# A nanobody against a carrier domain-containing protein

The site on this carrier domain-containing protein poses a problem of mixed chemistry. It is mostly helical, with aliphatic and aromatic side chains lying among acids and amides, so a binder has to cover nonpolar surface without stranding polar groups. Everything said here about structures and binding comes from computational prediction, not measurement.

Target sequence: MGLDTVELVICIEKEFAIHIADQDAAQIFTVGQLCAYIELCQFTAHGFAVASQDSIYRRVVQILVGEFGIPAKKINRSARFIDDLGLD

Starting nanobody (VHH) sequence: EVQLVESGGGLVQTGGSLRLSCTASGSISDFKSMGWYRQVPGTQYELVAGIASTGAISYEDSVKGRFTISRDNAKNTLYLQMNSLKPEDTGMYYCAGILKGGAGFSWGQGTQVTVSS

Predicted complex (target, then binder):
Amino acid sequence: MGLDTVELVICIEKEFAIHIADQDAAQIFTVGQLCAYIELCQFTAHGFAVASQDSIYRRVVQILVGEFGIPAKKINRSARFIDDLGLD
Amino acid sequence: EVQLVESGGGLVQTGGSLRLSCTASGSISDFKSMGWYRQVPGTQYELVAGIASTGAISYEDSVKGRFTISRDNAKNTLYLQMNSLKPEDTGMYYCAGILKGGAGFSWGQGTQVTVSS
């Protein structure tokens, strides 16, 4: 797990007020999977989804663009963090 | 490490029914929550139905009244009963779950559901 992926996890944990265990993070490879994981975490905590998938996606994109400088045009739900977006 | 394996997908006509199964390699009671996701071609993953260890159940609006999520702890299996299927339900269906105590996140390999008009 590289420095960028560790920092991404920290940013996501703060943004969505969730905890992402290392074993969970090791199974999340795409932007879409991350959004799905966040939604399931929120459902787990509250008994229903707190934010819409589109709201979660927009916030994840804002972090990738703002904190990591990734061009918005490269980001889609199928994009792989390492192979497509260049996170290490 | 708990593995999840989906089955029960297939080709079905509009209005038909399918029951998806998700069998866990460990105890299904070790999950604090589980859900069924689908990826419709050209779109995102969406949580179709979720079930928590508390007994809470949630459904995506477009499947309410047609799909039913359930668990059978004795068989270590999560089910998704899909009735009144529509072509827009076509997609790859995944079983996923978050283990208690930070023990992991499991994501299956998927089972294809194709609804013909």

Residues are numbered sequentially along each chain, not by an antibody scheme. A script chose the edits, all in the binder, and each design was built on and compared with the template, the best design up to that point.

## The CDR3 contact and its surroundings

In the starting model, the binder's CDR3 placed Ile98 against the target's Tyr37, Leu40 and Cys41, and Phe105 against the target's Asp24, Ile28 and Tyr37. CDR1 and CDR2 gathered around the target's Phe43 and Thr44, while framework residues reached its Gly32, Ala36, Glu39 and Arg77.

In terms of predicted binding, G104L was neither a gain nor a loss, and the template stayed. The backbones of the binder's Gly104 and Phe105 had hydrogen-bonded to the target's Asp24. With leucine, which only grazed that acid, both bonds disappeared, as did the packing of Phe105 on it and of Ile98 on the target's Tyr37. The binder's Ala103 gained contact with the target's Gln23, which may have partly compensated.

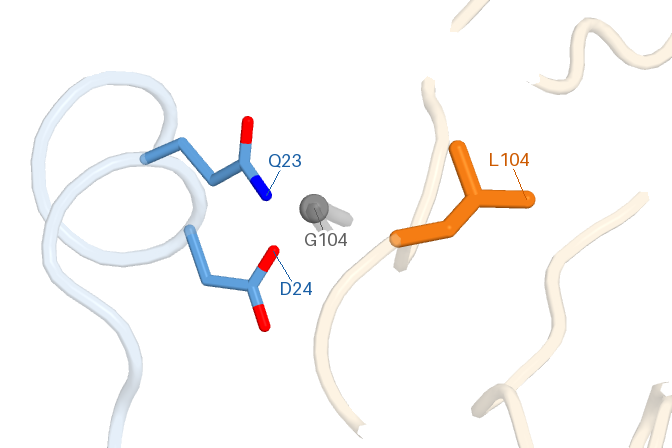
G104L near the target's Gln23 and Asp24, with the old side chain in gray, the new one in orange and target residues in blue. Each close-up shows one of several predicted models, with close polar atoms joined by dashes; the text goes by what most predictions agree on, which may be fewer bonds.

I57L and S58D in CDR2, with G97F in CDR3, left predicted binding about where it was. Asp58 kept the serine's contact with the target's Phe43, reached its Phe48 and hydrogen-bonded to the backbone of its Ala49. The binder's Leu57 and Phe97 made no lasting contact where their predecessors had made little, and Gly104 lost its bond to the target's Asp24. Gains and losses may have cancelled, and the edits were dropped.

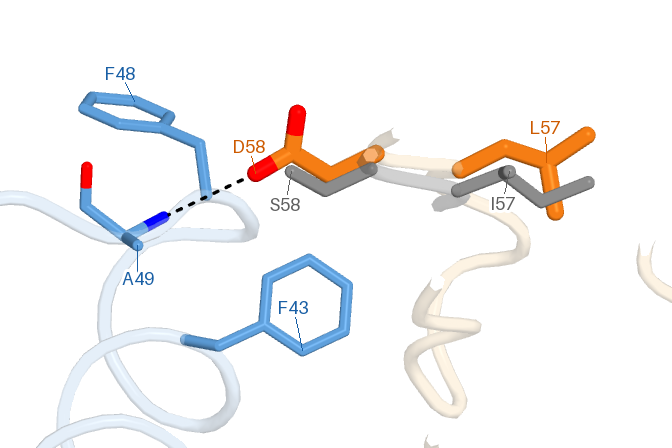
S58D and I57L with the target's Phe43, Phe48 and Ala49.

The predicted effect of F105N on binding was detrimental, and it was discarded. The binder's phenylalanine had lain against the target's Asp24, Ile28 and Tyr37, whereas the asparagine design could not be placed with confidence. A small polar amide is probably a poor substitute for a ring covering aliphatic and aromatic surface.

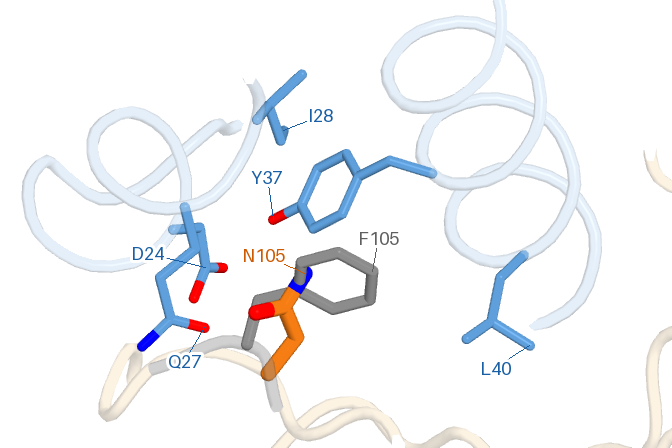
F105N with the target's Asp24, Gln27, Ile28, Tyr37 and Leu40.

M34I was expected to leave binding essentially unchanged, and it was not kept. The binder's Met34 had only brushed the target's Leu40, and isoleucine made no consistent contact, so little seemed to be at stake.

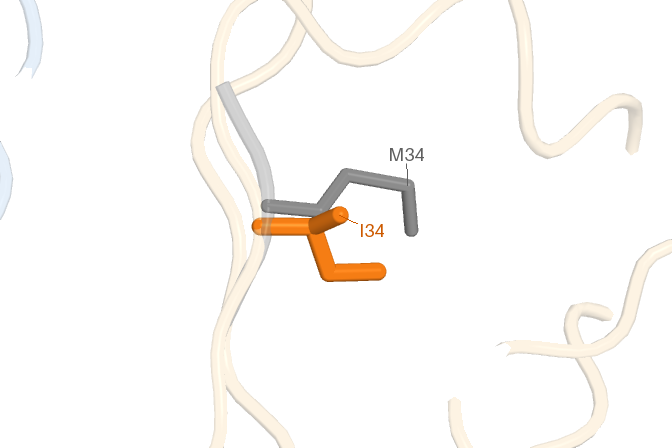
M34I, with no target residue close enough to be drawn.

For S58R, G104I and F105W together, the predicted verdict was neutral, leaving the template in place. The binder's Arg58 touched the target's Ala49 as well as Phe43. Trp105 stayed on the target's Tyr37 and reached Ala36 but left Asp24 and Ile28. Binder positions 104 and 105 both lost their backbone bonds to the target's Asp24, while Ala103 formed one and also met the target's Tyr37. The loop appeared to accommodate a larger ring by trading contacts.

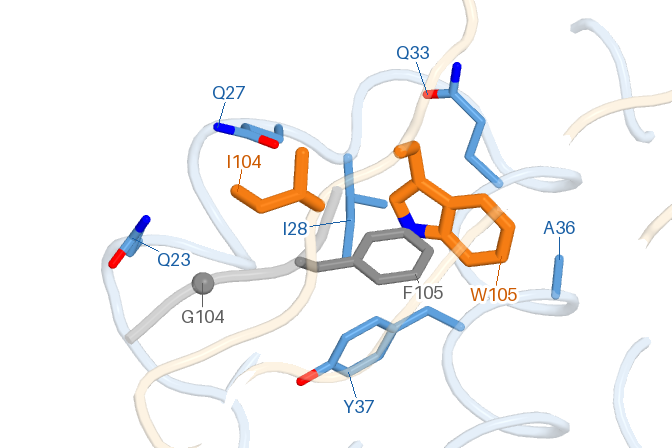
F105W and G104I, with the old binder laid onto the new pose, beside the target's Gln23, Gln27, Ile28, Gln33, Ala36 and Tyr37.

## Residues facing the target's Leu40 and Phe43

In terms of predicted binding, G35W, A52S and G104L were a step backward and were rejected. The binder's Gly35 had sat at the margin of the target's Leu40, Ala52 against its Phe43 and Gly104 at its Asp24; the new design had no reliable pose. Since G104L alone had been tolerated, crowding by tryptophan or a hydroxyl beside the target's ring seemed likelier causes.

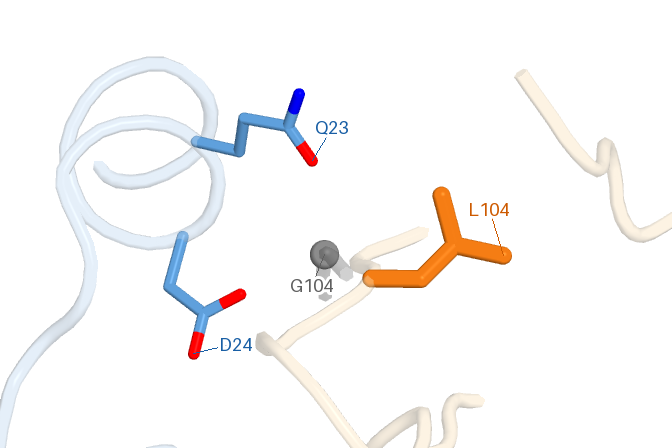
G104L beside the target's Gln23 and Asp24, with the variant laid onto the earlier design's pose.

The CDR3 edits I98T, G104S and F105I weakened predicted binding and were not retained. No trustworthy pose emerged to compare with the old contacts. Threonine offered less nonpolar surface than the binder's Ile98 had presented to the target's Tyr37, Leu40 and Cys41, and isoleucine lacked the ring of Phe105. Either could have mattered, as could serine at the position that had bonded to the target's Asp24.

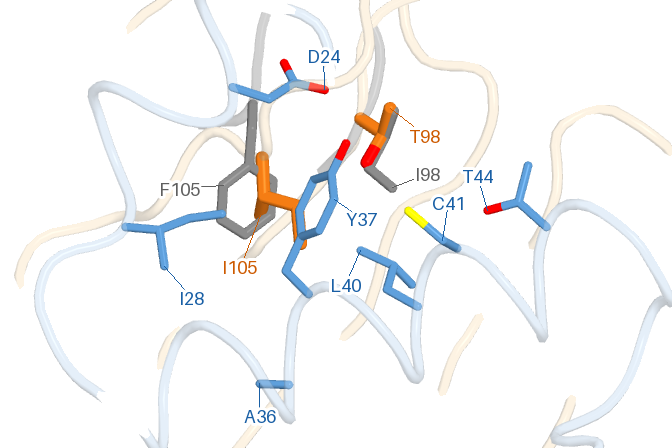
F105I and I98T, with the variant laid onto the earlier design's pose, near the target's Asp24, Ile28, Ala36, Tyr37, Leu40, Cys41 and Thr44.

The effect of G50T on modelled binding was neutral, so the template stood. Threonine rested on the target's Phe43, which glycine had scarcely reached. The binder's Tyr37, Tyr45 and Leu47 gained contacts with the target's Glu39, Arg77 and Gln53, respectively. However, Leu47 left the target's Glu39, and the binder's Ser33 stopped packing against the target's Phe43 and Thr44, suggesting a redistribution with no net benefit.

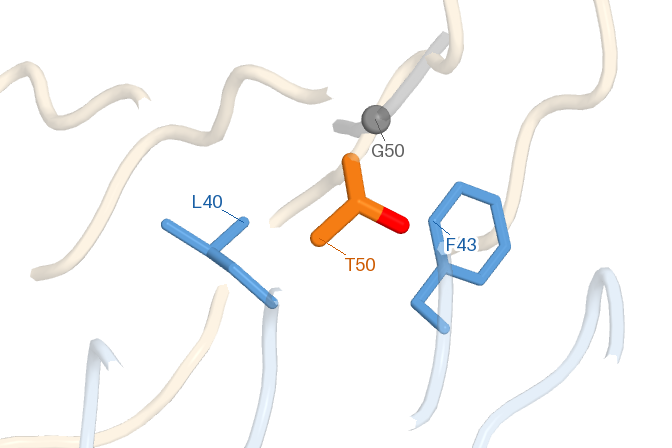
G50T with the target's Leu40 and Phe43.

G97H, I98F and G102K were expected to make little difference to binding and were set aside. The binder's Phe98 kept contact with the target's Leu40 and Cys41 and exchanged its Tyr37 for Thr44, suggesting that another large hydrophobe could serve here. His97, like the glycine before it, only skimmed the target's Leu40, and Lys102 lost the faint contact with its Ala21 and Gln23. The binder's Gly104 also lost its bond to the target's Asp24.

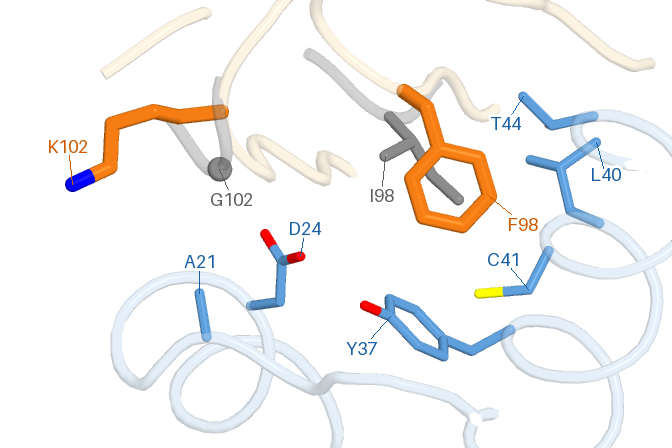
I98F and G102K with the target's Ala21, Asp24, Tyr37, Leu40, Cys41 and Thr44.

For G35D, G97S and G104S, the predicted verdict was a loss, and the template was unchanged. The binder's Gly35 and Gly97 had bordered the target's Leu40, and Gly104 had bonded to its Asp24, but the new pose was uncertain. A carboxylate beside leucine could be costly to bury, although the serines could not be ruled out.

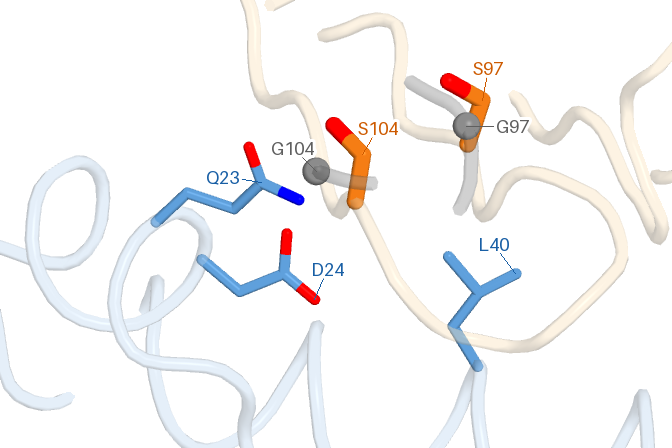
G104S and G97S with the target's Gln23, Asp24 and Leu40.

In terms of predicted binding, S33K, S58N and I98E fell below the template and were dropped. The model gave no dependable placement. Lysine replaced a small binder residue that had touched the target's Phe43 and hydrogen-bonded to its Thr44, and asparagine replaced another Phe43 contact. Glutamate put a charge where the binder's Ile98 had met largely nonpolar surface, a plausible but unisolated cause.

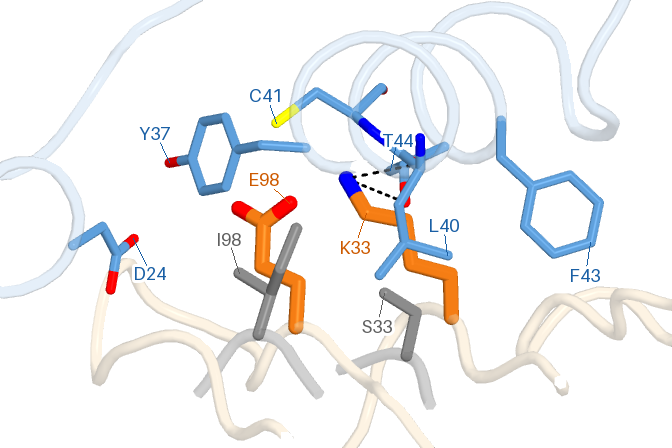
S33K and I98E with the target's Asp24, Tyr37, Leu40, Cys41, Phe43 and Thr44.

The CDR2 edit I51T strengthened predicted binding, and this design became the template. Both isoleucine and threonine made only glancing contact with the target's Phe43. The binder's Tyr37 gained packing on the target's Leu40, while Ser33 lost packing on the target's Phe43 and Thr44. These contacts did not clearly explain the gain, which may have been indirect.

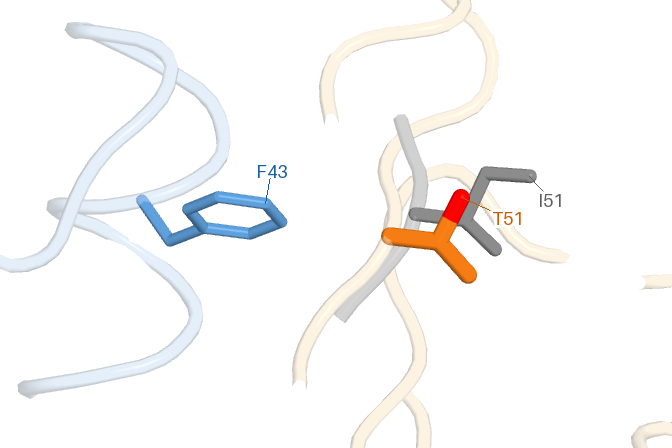
I51T beside the target's Phe43.

The predicted effect of K32S, A52G and G104V was strongly detrimental, so the I51T template remained. No confident complex was obtained. The first two edits trimmed binder side chains that had rested on the target's Thr44 and Phe43, and valine restricted the backbone near its Asp24. Since leucine and isoleucine had been tolerated at binder position 104, the lost packing was a reasonable suspect.

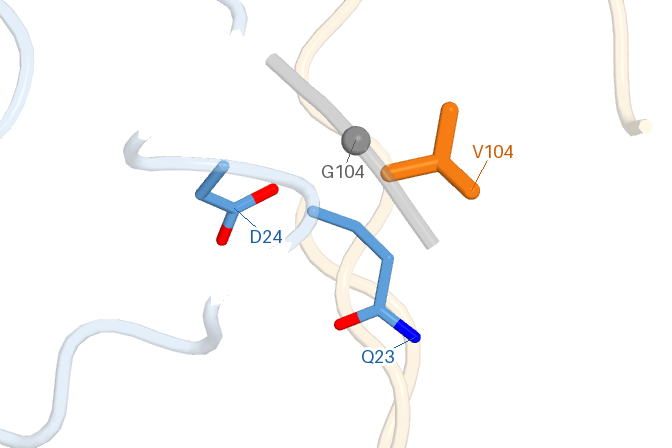
G104V with the target's Gln23 and Asp24.

## The CDR3 aromatic position

F105Y was expected to weaken binding and was not adopted. In the template, the binder's Phe105 lay against the target's Asp24, Gln27, Ile28 and Tyr37. Tyrosine added only a hydroxyl, yet the pose became uncertain, leaving no contacts to explain the decline.

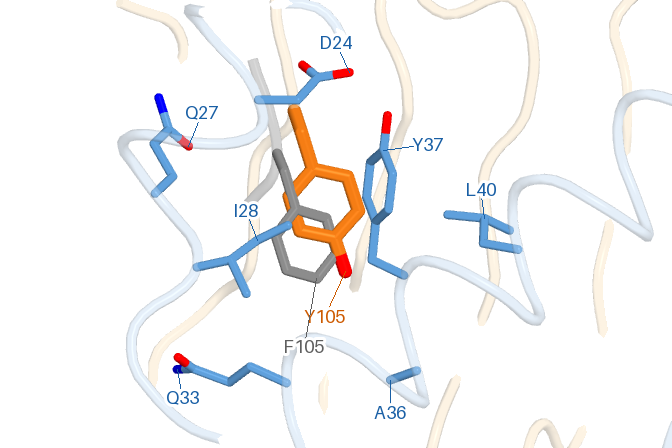
F105Y with the target's Asp24, Gln27, Ile28, Gln33, Ala36, Tyr37 and Leu40.

For A96T, A103R and F105Y together, the predicted verdict was a gain, and all three entered the template. The binder's Tyr105 kept the phenylalanine's packing and added hydrogen bonds to the target backbone at Gln33 and Tyr37. Arg103 bonded through its own backbone to the target's Gln23, which alanine had hardly touched, while Thr96 remained peripheral to the target's Leu40.

Elsewhere, the binder's Ser33 gained packing on the target's Leu40 and Leu47 bonded to its Gln53, while the binder's Tyr37 and Ile98 lost the target's Leu40 and Cys41, respectively. Because F105Y alone had fared worse, one or both companion edits evidently mattered, perhaps by positioning the loop so that the hydroxyl found partners.

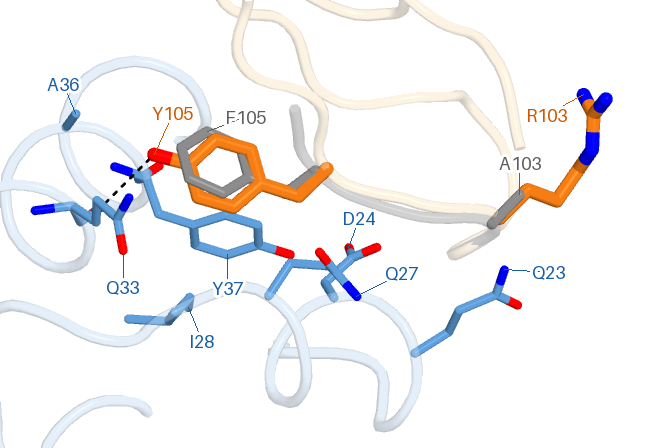
F105Y and A103R with the target's Gln23, Asp24, Gln27, Ile28, Gln33, Ala36 and Tyr37.

## CDR1 and CDR2 along the target helix

In terms of predicted binding, S33H, A56I and S58A were a large step backward and were discarded. The binder's Ser33 had packed against the target's Leu40 and bonded to its backbone, while Ala56 met the target's Gly47 and Ser58 its Phe43. The new design had no credible pose. Histidine and isoleucine may have been too bulky for such close approaches, though no edit was tested alone.

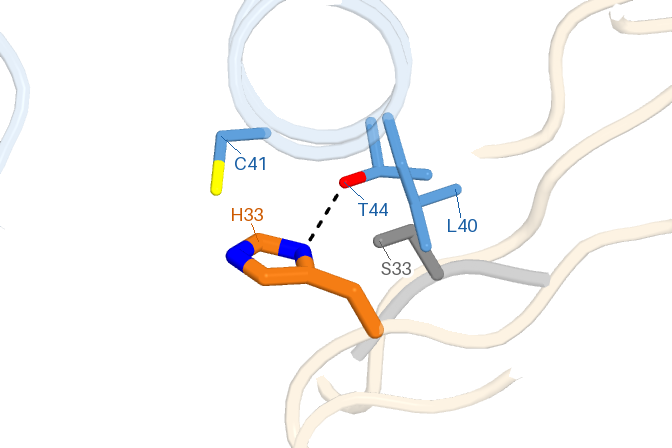
S33H with the target's Leu40, Cys41 and Thr44.

S33A in CDR1, with T54S and S58P in CDR2, greatly strengthened predicted binding, and the design became the template. The binder's Ala33 gave up the serine's hydrogen bond but stayed against the target's Leu40, which the binder's Tyr37 also regained. Ser54 packed on the target's Thr44, barely reached by threonine, and bonded to the backbone of its Phe43. Pro58 kept contact with that ring and may have stiffened the binder's backbone. Small side chains plausibly allowed a closer fit, but the credit could not be divided.

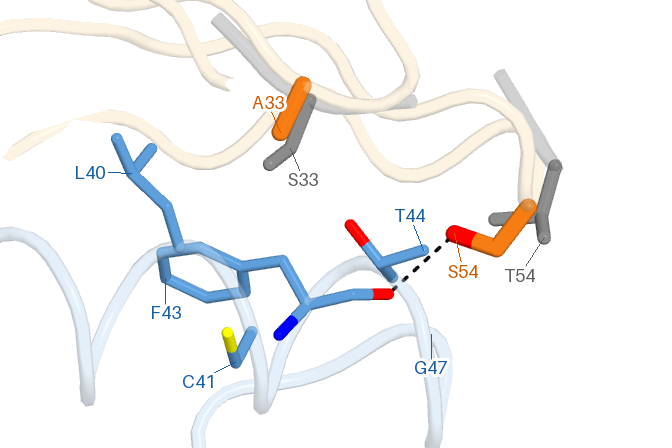
S33A and T54S with the target's Leu40, Cys41, Phe43, Thr44 and Gly47.

## The interface as a whole

The best design carried S33A, I51T, T54S, S58P, A96T, A103R and F105Y. It was predicted to bind far better than the start, with a confidently modelled interface.

Final sequence: EVQLVESGGGLVQTGGSLRLSCTASGSISDFKAMGWYRQVPGTQYELVAGTASSGAIPYEDSVKGRFTISRDNAKNTLYLQMNSLKPEDTGMYYCTGILKGGRGYSWGQGTQVTVSS

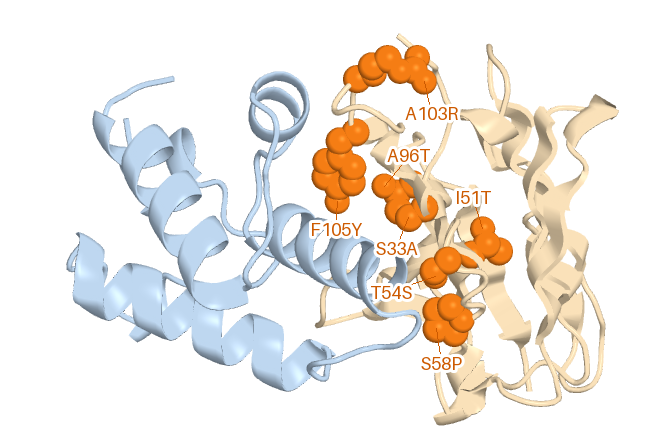
The whole final complex, with the target in pale blue, the binder in pale orange and side chains that differ from the start as orange spheres.

The predictions favored a large hydrophobe at binder position 98, against the target's Tyr37 and Leu40, and an aromatic ring at 105, near its Ile28 and Tyr37. Tyrosine at 105 was favored only alongside Thr96 and Arg103. The target's Gln23 and Asp24 were met by CDR3 backbone hydrogen bonds, although glycine at binder position 104 was not indispensable.

Along the target's Leu40, Phe43, Thr44 and Gly47, the models favored compact binder residues: Ala33, Ala52, Ser54, Ala56 and Pro58, with Thr51 nearby. The binder's Lys32 rested on the target's Thr44, and framework residues Tyr37, Gln44, Tyr45, Leu47 and Trp107 completed the interface.

The predictions argued most directly against asparagine at binder position 105, or tyrosine there without its companions. More tentatively, since the edits came in groups, they disfavored bulk at 33, 35 and 56, polar or charged residues at 35 and 98, a nonaromatic residue at 105, and trimming the side chains at 32 and 52.